A histidine sits on a strand at the binding site of this target, an Asp23/Gls24 family envelope stress response protein from Mycoplasmatota. Its ring can accept or donate hydrogen bonds, and nearby helices offer both nonpolar and charged side chains. The binder is a nanobody of 119 residues, numbered sequentially rather than by an antibody scheme. All structures and outcomes here come from computation, and none has been measured.

Target sequence: MIEELRNSLLEKISLIPGIYGFTSINSDESELLGKSEWDKSIIIIKGNNGLKINLAVIILFSINTKATIKEVSSLVEYFLTSNNLKLESLNIHVKGVKL

Starting nanobody: QVQLQESGGGLVQSGGSLRLSCAASRNIFSILGMGWYRQAPGNQRELVASIDSDGRTDYVDSVKGRFTISRDIAENTVYLQMNSLNPEDTAVYYCKGSYEEGYNYHLYWGKGTQVTVSS

A model of the two together, with the target as the first chain:
């Protein structure tokens, strides 16, 4: 169930216009992940008051970063609420920018 | 690393007032803003009031004129003044904060504080 939720969430995030793609959360470099490796971009931990989510992304330079972060945040909150889950924290690591 | 502490909840009679506080352990006034949300049993969490990085405020219609969101930037604190409370305002109230550090964007929810309005 957690794997299915993870994949569905990442697919939805990938459609956000300001998101170029995903990169490894544990790497110092911003290499674009192929779809089969997207699970390396996200860590989901059960906290005391809800899920703690860490996500590493590459964004598009041409799109306002603030707007992109707001869209990701809103999507994650909506997705979790729709699955009867609570969000405790969301950390979005912008590791790269595509020009 | 960021801790949000809500306080000021409790039991109050209808028509009464409460002031909620949400104190952060560090500067949380970022481009994403802050807000107060509430959740009654069996319902989804709803936005009550928000204040953005420019200090602009917004409220859900049911609380306009009765609730006021404000902030103290020096104290890293957001307040919700709740006046003319009625039993429909009974809920757990949550603070949501955001924080930007370099290229990392952090969003947090507090643990919540219970507000109970008796008739």
């Amino acid at each position: 169930m957690i794997e299915e939720l993870r994949n569905s969430l990442l697919e939805k995030i990938s459609l956000i216009p300001g998101i170029y793609g995903f990169t490894s959360i544990n790497s110092d470099e911003s290499e674009l992940l192929g779809k089969s490796e997207w699970d390396k971009s996200i860590i989901i931990i059960k906290g005391n008051n809800g899920l703690k989510i860490n996500l590493a992304v590459i964004i598009l330079f041409s799109i306002n970063t603030k707007a992109t972060i707001k869209e990701v945040s809103s999507l994650v909150e909506y997705f979790l609420t729709s699955n009867n889950l609570k969000l405790e924290s969301l950390n979005i690591h912008v590791k790269g920018v595509k020009l | 690393q960021v801790q949000l502490q809500e306080s000021g909840g409790g039991l109050v009679q209808s028509g009464g007032s409460l002031r909620l506080s949400c104190a952060a352990s560090r500067n949380i006034f970022s481009i994403l803003g802050m807000g107060w949300y509430r959740q009654a049993p069996g319902n989804q969490r709803e936005l009550v009031a928000s204040i953005d990085s420019d200090g602009r405020t917004d409220y859900v219609d049911s609380v306009k004129g009765r609730f006021t969101i404000s902030r103290d930037i020096a104290e890293n604190t957001v307040y919700l003044q709740m006046n003319s409370l009625n039993p429909e305002d009974t809920a757990v109230y949550y603070c949501k904060g955001s924080y930007e550090e370099g290229y990392n964007y952090h969003l947090y929810w507090g643990k919540g504080t219970q507000v109970t309005v008796s008739s």

Initially, the binder's CDR3 runs along the target's strand, with Tyr103, Tyr105, Leu107 and framework Trp109 pairing backbone to backbone with the target's Val94, Ile92, Leu90 and Glu88. Between them, binder Asn104 hydrogen bonds to that histidine, His93, and binder His106 to target Asn91. Each variant is built on the running best and compared with it.

## Variant 1

With Ile31Leu in CDR1 and Tyr105His in CDR3, predicted affinity is about the same, so the starting design stays. Leu31 gives up isoleucine's contact with target Lys66. His105 keeps the backbone pairing and touches target Ile69, but no longer reaches Thr65 or Val94. A smaller ring appears tolerable here.

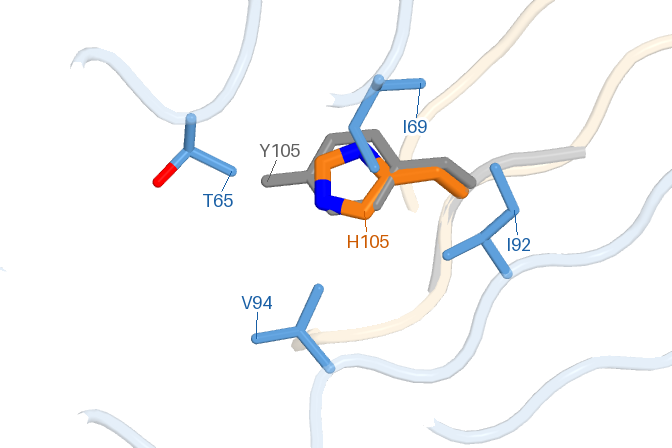
Tyr105His beside target Thr65, Ile69, Ile92 and Val94, with the old side chain gray, the new one orange and target residues blue. Here and below, any dashes link polar atoms that lie close in one sampled model; the text follows the consensus of the predictions, so the two can differ.

## Variant 2

Gly33Ser in CDR1 and His106Asn in CDR3 increase predicted affinity greatly, making this the running best. Position 33 has no lasting target contact before or after. Asn106 keeps the hydrogen bond to target Asn91, and binder Tyr108 gains one to the same residue, whose amide can both donate and accept. That bond may help, but neither mutation can be credited alone.

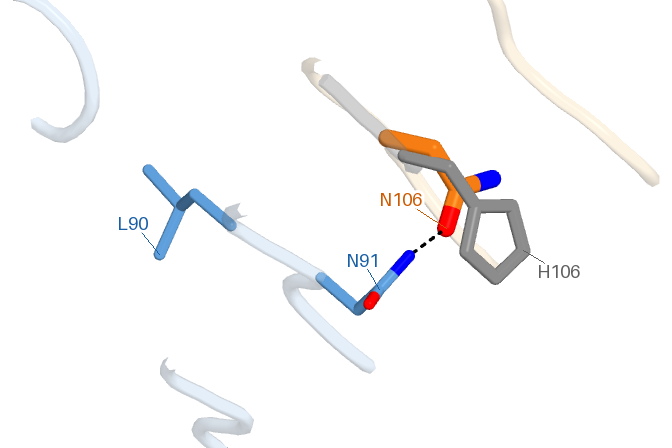
His106Asn beside target Leu90 and Asn91.

## Variant 3

Predicted affinity decreases sharply with Tyr105Leu and Tyr108Pro, both in CDR3. No reliable complex emerges. Leucine removes the ring lying against target Thr65, Ile69 and Val94. Proline cannot reproduce Tyr108's bond to target Asn91 and generally fits strands poorly.

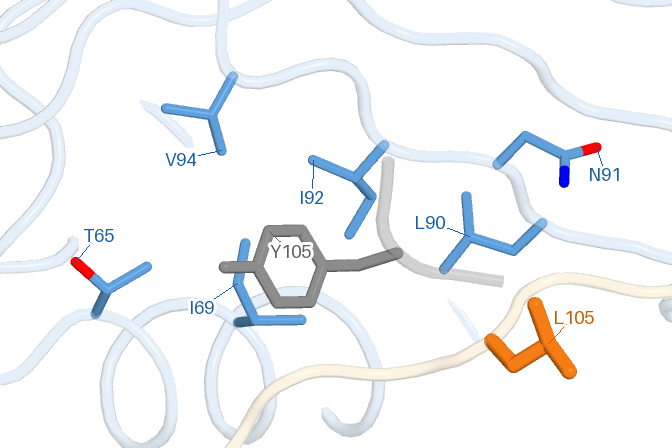
Tyr105Leu, overlaid on the earlier pose, near target Thr65, Ile69 and Val94.

## Variant 4

The CDR3 pair Lys96Trp and Asn104Asp brings a large decrease in predicted affinity. The binder's placement becomes uncertain. Tryptophan cannot replace Lys96's salt bridge to target Glu77, while aspartate puts a charge where a neutral amide bonded to target His93. Either could be responsible.

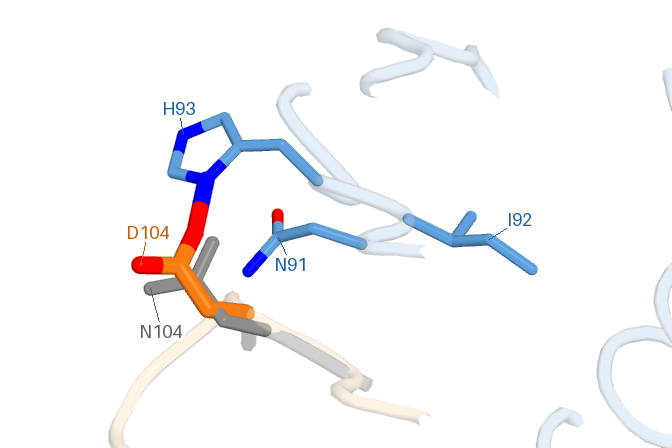
Asn104Asp near target Asn91, Ile92 and His93.

## Variant 5

Combining Tyr105Leu, Leu107Phe and Tyr108Ala decreases predicted affinity steeply. There is no dependable pose to inspect. The mutations remove the tyrosines that met the target's Ile69 and Ser89, and add bulk where the backbone paired with its Leu90.

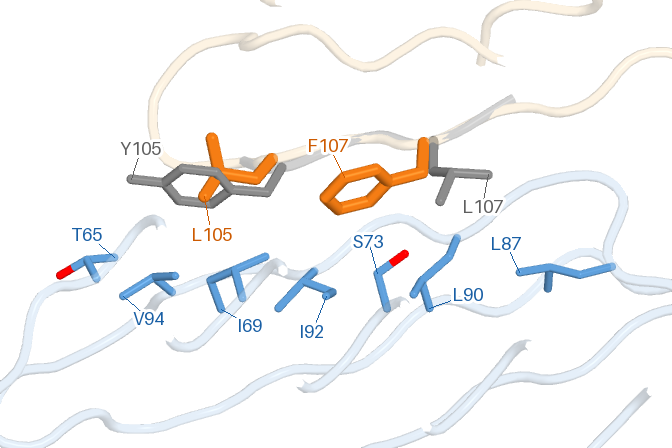
Leu107Phe and Tyr105Leu near target Ile69, Ser73, Leu90 and Ile92.

## Variant 6

Glu101Asp, Tyr103Ser and Asn104Ser, all in CDR3, leave predicted affinity essentially unchanged, and are not kept. Position 101 stays clear of the target. Ser103 retains the pairing with target Val94 and adds a hydrogen bond to its backbone, while Ser104 only grazes target His93. Position 103 apparently does not need a ring.

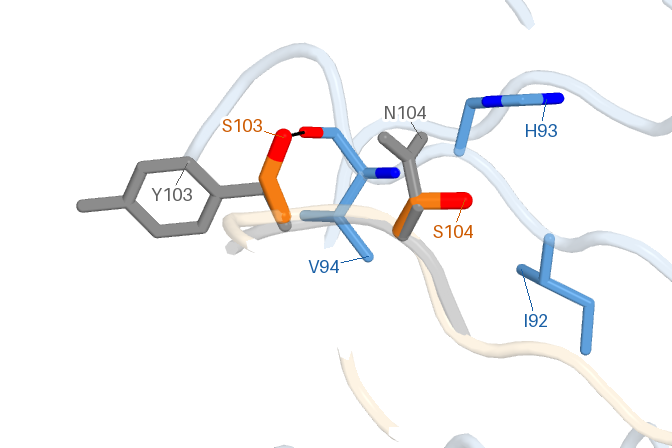
Tyr103Ser and Asn104Ser beside target Ile92, His93 and Val94.

## Variant 7

For Tyr105Gln with Asn106Gln, predicted affinity decreases markedly. Gln105 finds a hydrogen bond to target Ser73 but loses Thr65 and Val94. The longer Gln106 touches target Asn91 without bonding to it. Binder Tyr108 also loses its bond to Asn91, and Tyr103 its backbone pairing, so new polar contacts seem poor compensation for a disturbed strand.

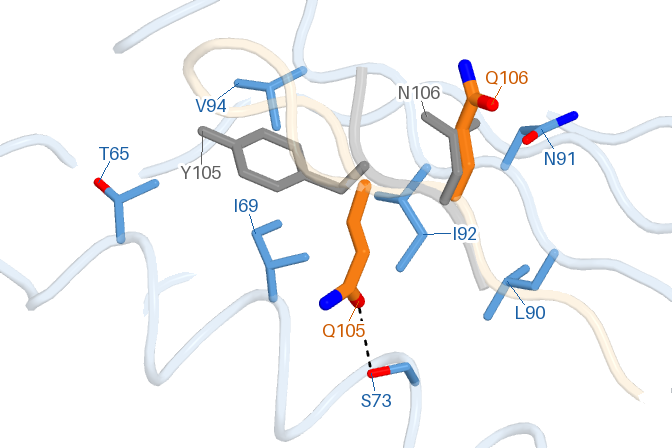
Tyr105Gln and Asn106Gln near target Ile69, Ser73, Asn91 and Val94.

## Variant 8

Ser30Arg in CDR1 and Asn106His increase predicted affinity, and both are carried forward. Arg30, like the serine, has no persistent target contact. His106 keeps the bond to target Asn91 and adds ring contact. Since the reverse mutation was also part of an improvement, the contacts do not establish which residue is preferable at 106.

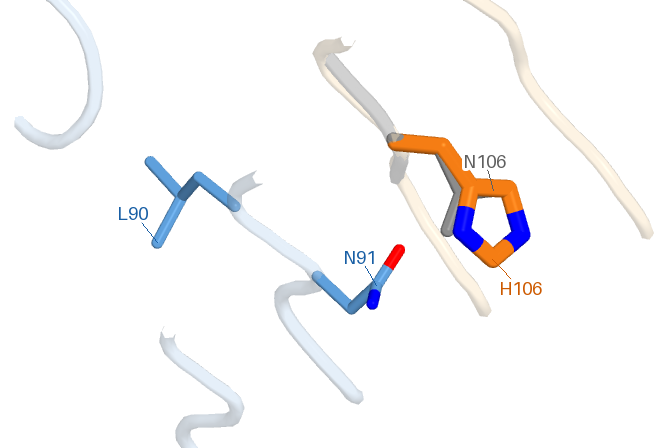
Asn106His beside target Leu90 and Asn91.

## Variant 9

A large decrease in predicted affinity follows Tyr105Trp and Leu107Trp. Trp105 preserves the tyrosine's contacts, and Trp107 adds contact with target Ile69, Ser73, Leu90 and Ile92. However, binder Tyr108 loses its bond to target Asn91. The bulky rings may crowd the space between strand and helix; touching more of the target is no guarantee of a better prediction.

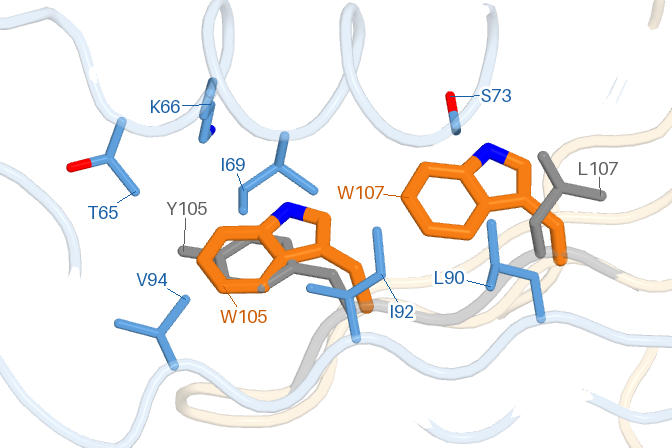
Tyr105Trp and Leu107Trp near target Thr65, Ile69, Ser73, Leu90 and Ile92.

## Variant 10

Asn104Arg and Tyr105Lys decrease predicted affinity severely. The binder has no convincing position. Long, positively charged chains replace the partner of target His93 and the ring against target Ile69, where burying a charge would probably be costly.

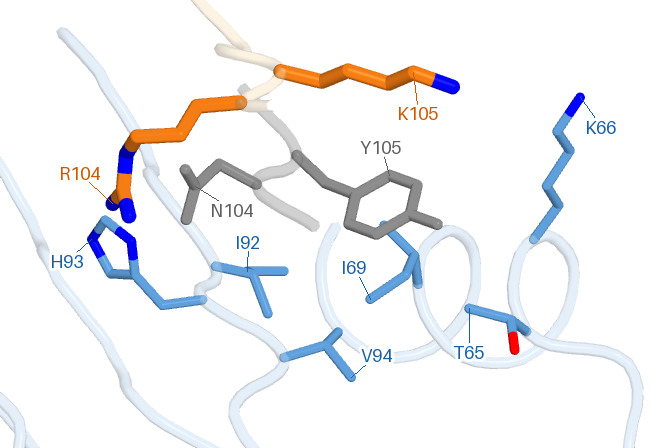
Tyr105Lys and Asn104Arg, overlaid on the earlier pose, near target Lys66, Ile69 and His93.

## Variant 11

Predicted affinity increases with Glu100Gln, Asn104Ser and His106Asn, all in CDR3, giving a new running best. Gln100 trades a salt bridge with target Lys66 for a faint contact. Ser104 and Asn106 maintain the hydrogen bonds to target His93 and Asn91, and binder Trp109 now rests against target Glu77. Short polar residues evidently suffice along this strand, though the source of the gain is unresolved.

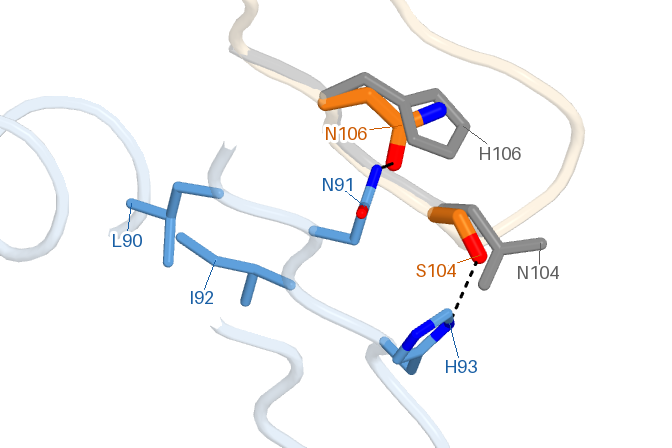
His106Asn and Asn104Ser beside target Asn91 and His93.

## Variant 12

With Tyr103Trp, Ser104Val and Leu107Gln, predicted affinity decreases. Trp103 adds contact with target Val94, and Gln107 bonds to target Ser73. Val104 touches target His93 but has no hydroxyl to bond with it, and binder Trp109 loses a hydrogen bond to target Glu77. These losses may outweigh the gains.

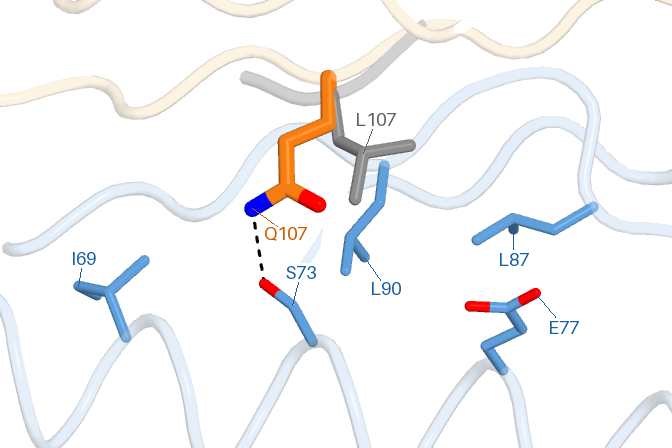
Leu107Gln near target Ser73, Glu77 and Leu90.

## Variant 13

Lys96Gln, Tyr103Gly and Tyr105Asp produce a steep decrease in predicted affinity. No trustworthy pose remains. Glutamine removes the charge facing target Glu77, glycine may loosen the pairing with target Val94, and aspartate is a poor chemical match for target Ile69.

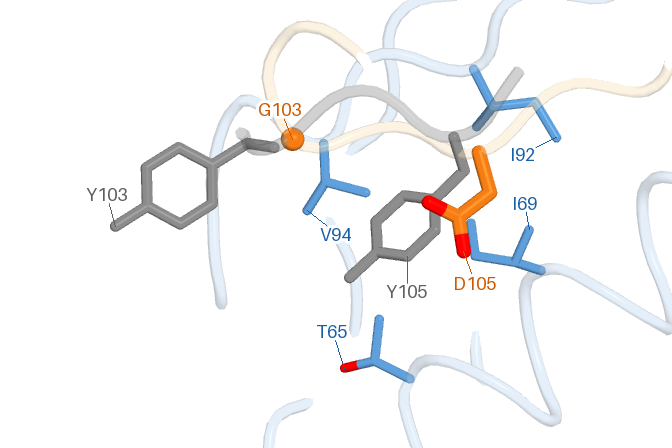
Tyr105Asp and Tyr103Gly, overlaid on the earlier pose, near target Thr65, Ile69 and Val94.

## Variant 14

Under Tyr103His, Tyr105Asp and Leu107Met, predicted affinity decreases greatly. The arrangement of the complex is unclear. All these positions paired with the target's strand, and aspartate is the most drastic substitution, replacing the ring against target Ile69 with a charge. It is a plausible cause, though not isolated.

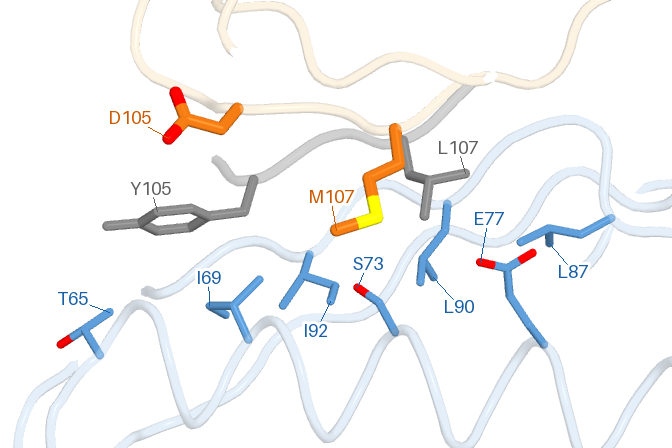
Tyr105Asp and Leu107Met, overlaid on the earlier pose, near target Ile69, Leu90 and Ile92.

## Variant 15

Ser104Asp together with Leu107Gly decreases predicted affinity heavily. The binder settles into no reliable orientation. Aspartate again puts a charge opposite target His93, and flexible glycine may weaken the backbone pairing with target Leu90.

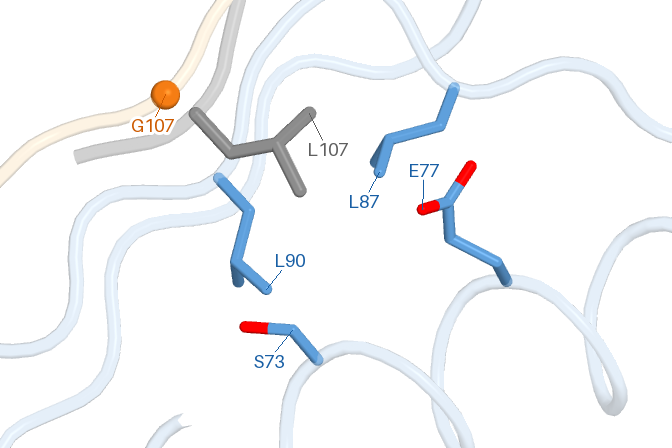
Leu107Gly, overlaid on the earlier pose, near target Ser73, Glu77, Leu87 and Leu90.

## Variant 16

The decrease in predicted affinity is large for Asn106Trp and Leu107Lys. The pose is too uncertain to read. A bulky ring replaces the compact partner of target Asn91, and a charge replaces the nonpolar side chain beside target Leu90.

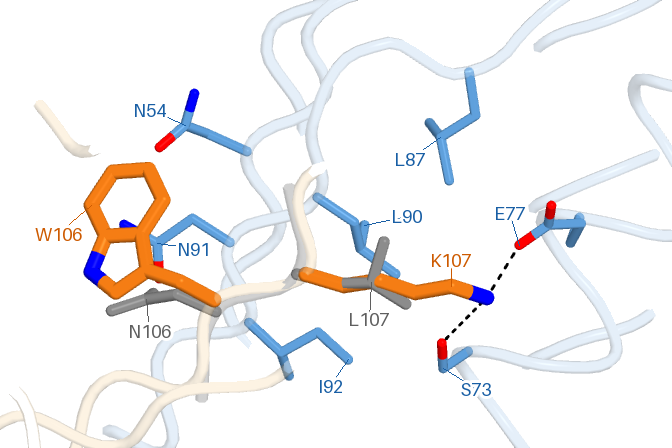
Leu107Lys and Asn106Trp near target Glu77, Leu90 and Asn91.

## Variant 17

Leu32Ile in CDR1, with Tyr103Asp and Tyr108Gln, decreases predicted affinity. Ile32 loses a marginal contact with target Lys66, while Asp103 still pairs with target Val94. Gln108 bonds to the backbone of target Glu88 but abandons Ser89 and Asn91, suggesting that tyrosine's ring and hydroxyl suit this spot better.

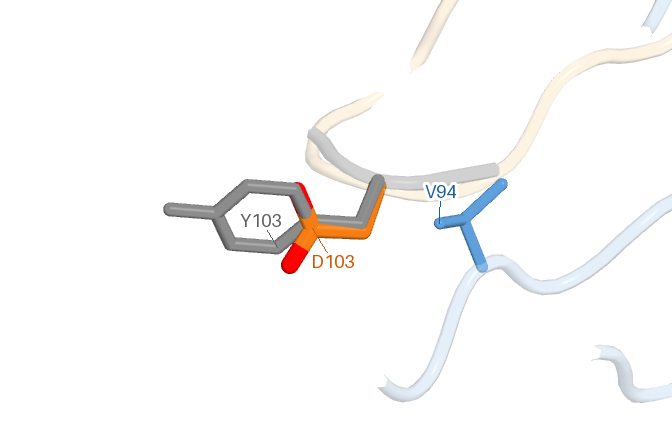
Tyr103Asp beside target Val94.

## Variant 18

Predicted affinity decreases strongly with Tyr103Arg and Leu107His. No credible complex is found. The original residues bonded to target Val94 and Leu90 through backbone atoms, so those contacts alone do not explain the result.

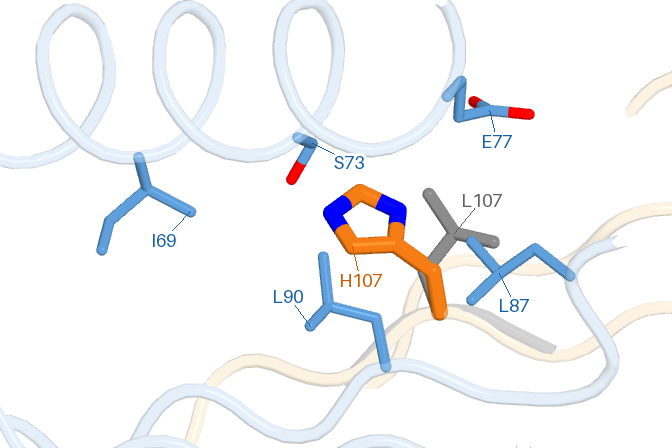
Leu107His, overlaid on the earlier pose, near target Ile69, Ser73 and Leu90.

## Variant 19

Ser104Phe and Tyr105Arg cause a major decrease in predicted affinity. The binding geometry is left undetermined. Phenylalanine cannot supply serine's hydrogen bond to target His93, and arginine brings charge to the largely nonpolar patch around target Ile69.

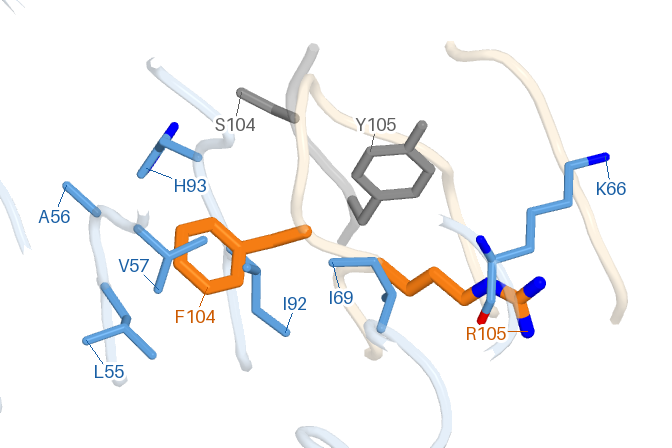
Ser104Phe and Tyr105Arg, overlaid on the earlier pose, near target Lys66, Ile69, Ile92 and His93.

## What this target wants

The overall best is variant 11, carrying Ser30Arg, Gly33Ser, Glu100Gln, Asn104Ser and His106Asn. Its predicted affinity is far above the starting design's, and its interface is modelled with confidence.

Final nanobody: QVQLQESGGGLVQSGGSLRLSCAASRNIFRILSMGWYRQAPGNQRELVASIDSDGRTDYVDSVKGRFTISRDIAENTVYLQMNSLNPEDTAVYYCKGSYQEGYSYNLYWGKGTQVTVSS

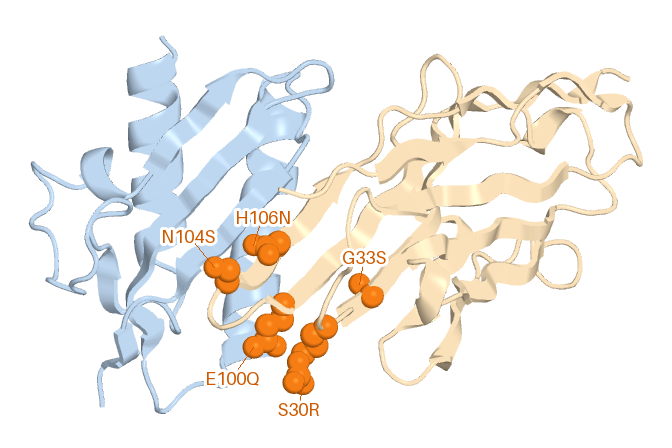
The final complex, with the target pale blue, the binder pale orange and side chains that differ from the start as orange spheres.

The predictions favor a binder that extends the target's strand through backbone pairing at positions 103, 105, 107 and 109. They favor tyrosine at 105 against the target's Thr65, Ile69 and Val94, with histidine apparently tolerated, and leucine at 107, where every variant with a replacement fares worse. Position 103 is more forgiving.

Between these, neutral hydrogen-bonding side chains fit best: serine or asparagine at 104 for target His93, and asparagine or histidine at 106 for target Asn91, supported by Tyr108. Binder Lys96 and Trp109 both engage target Glu77.

The predictions argue against charge at 104, 105 or 107, bulky rings at 104 or 107, and glycine or proline within the paired strand. Because every variant combines mutations, these preferences are inferred from patterns rather than established one residue at a time.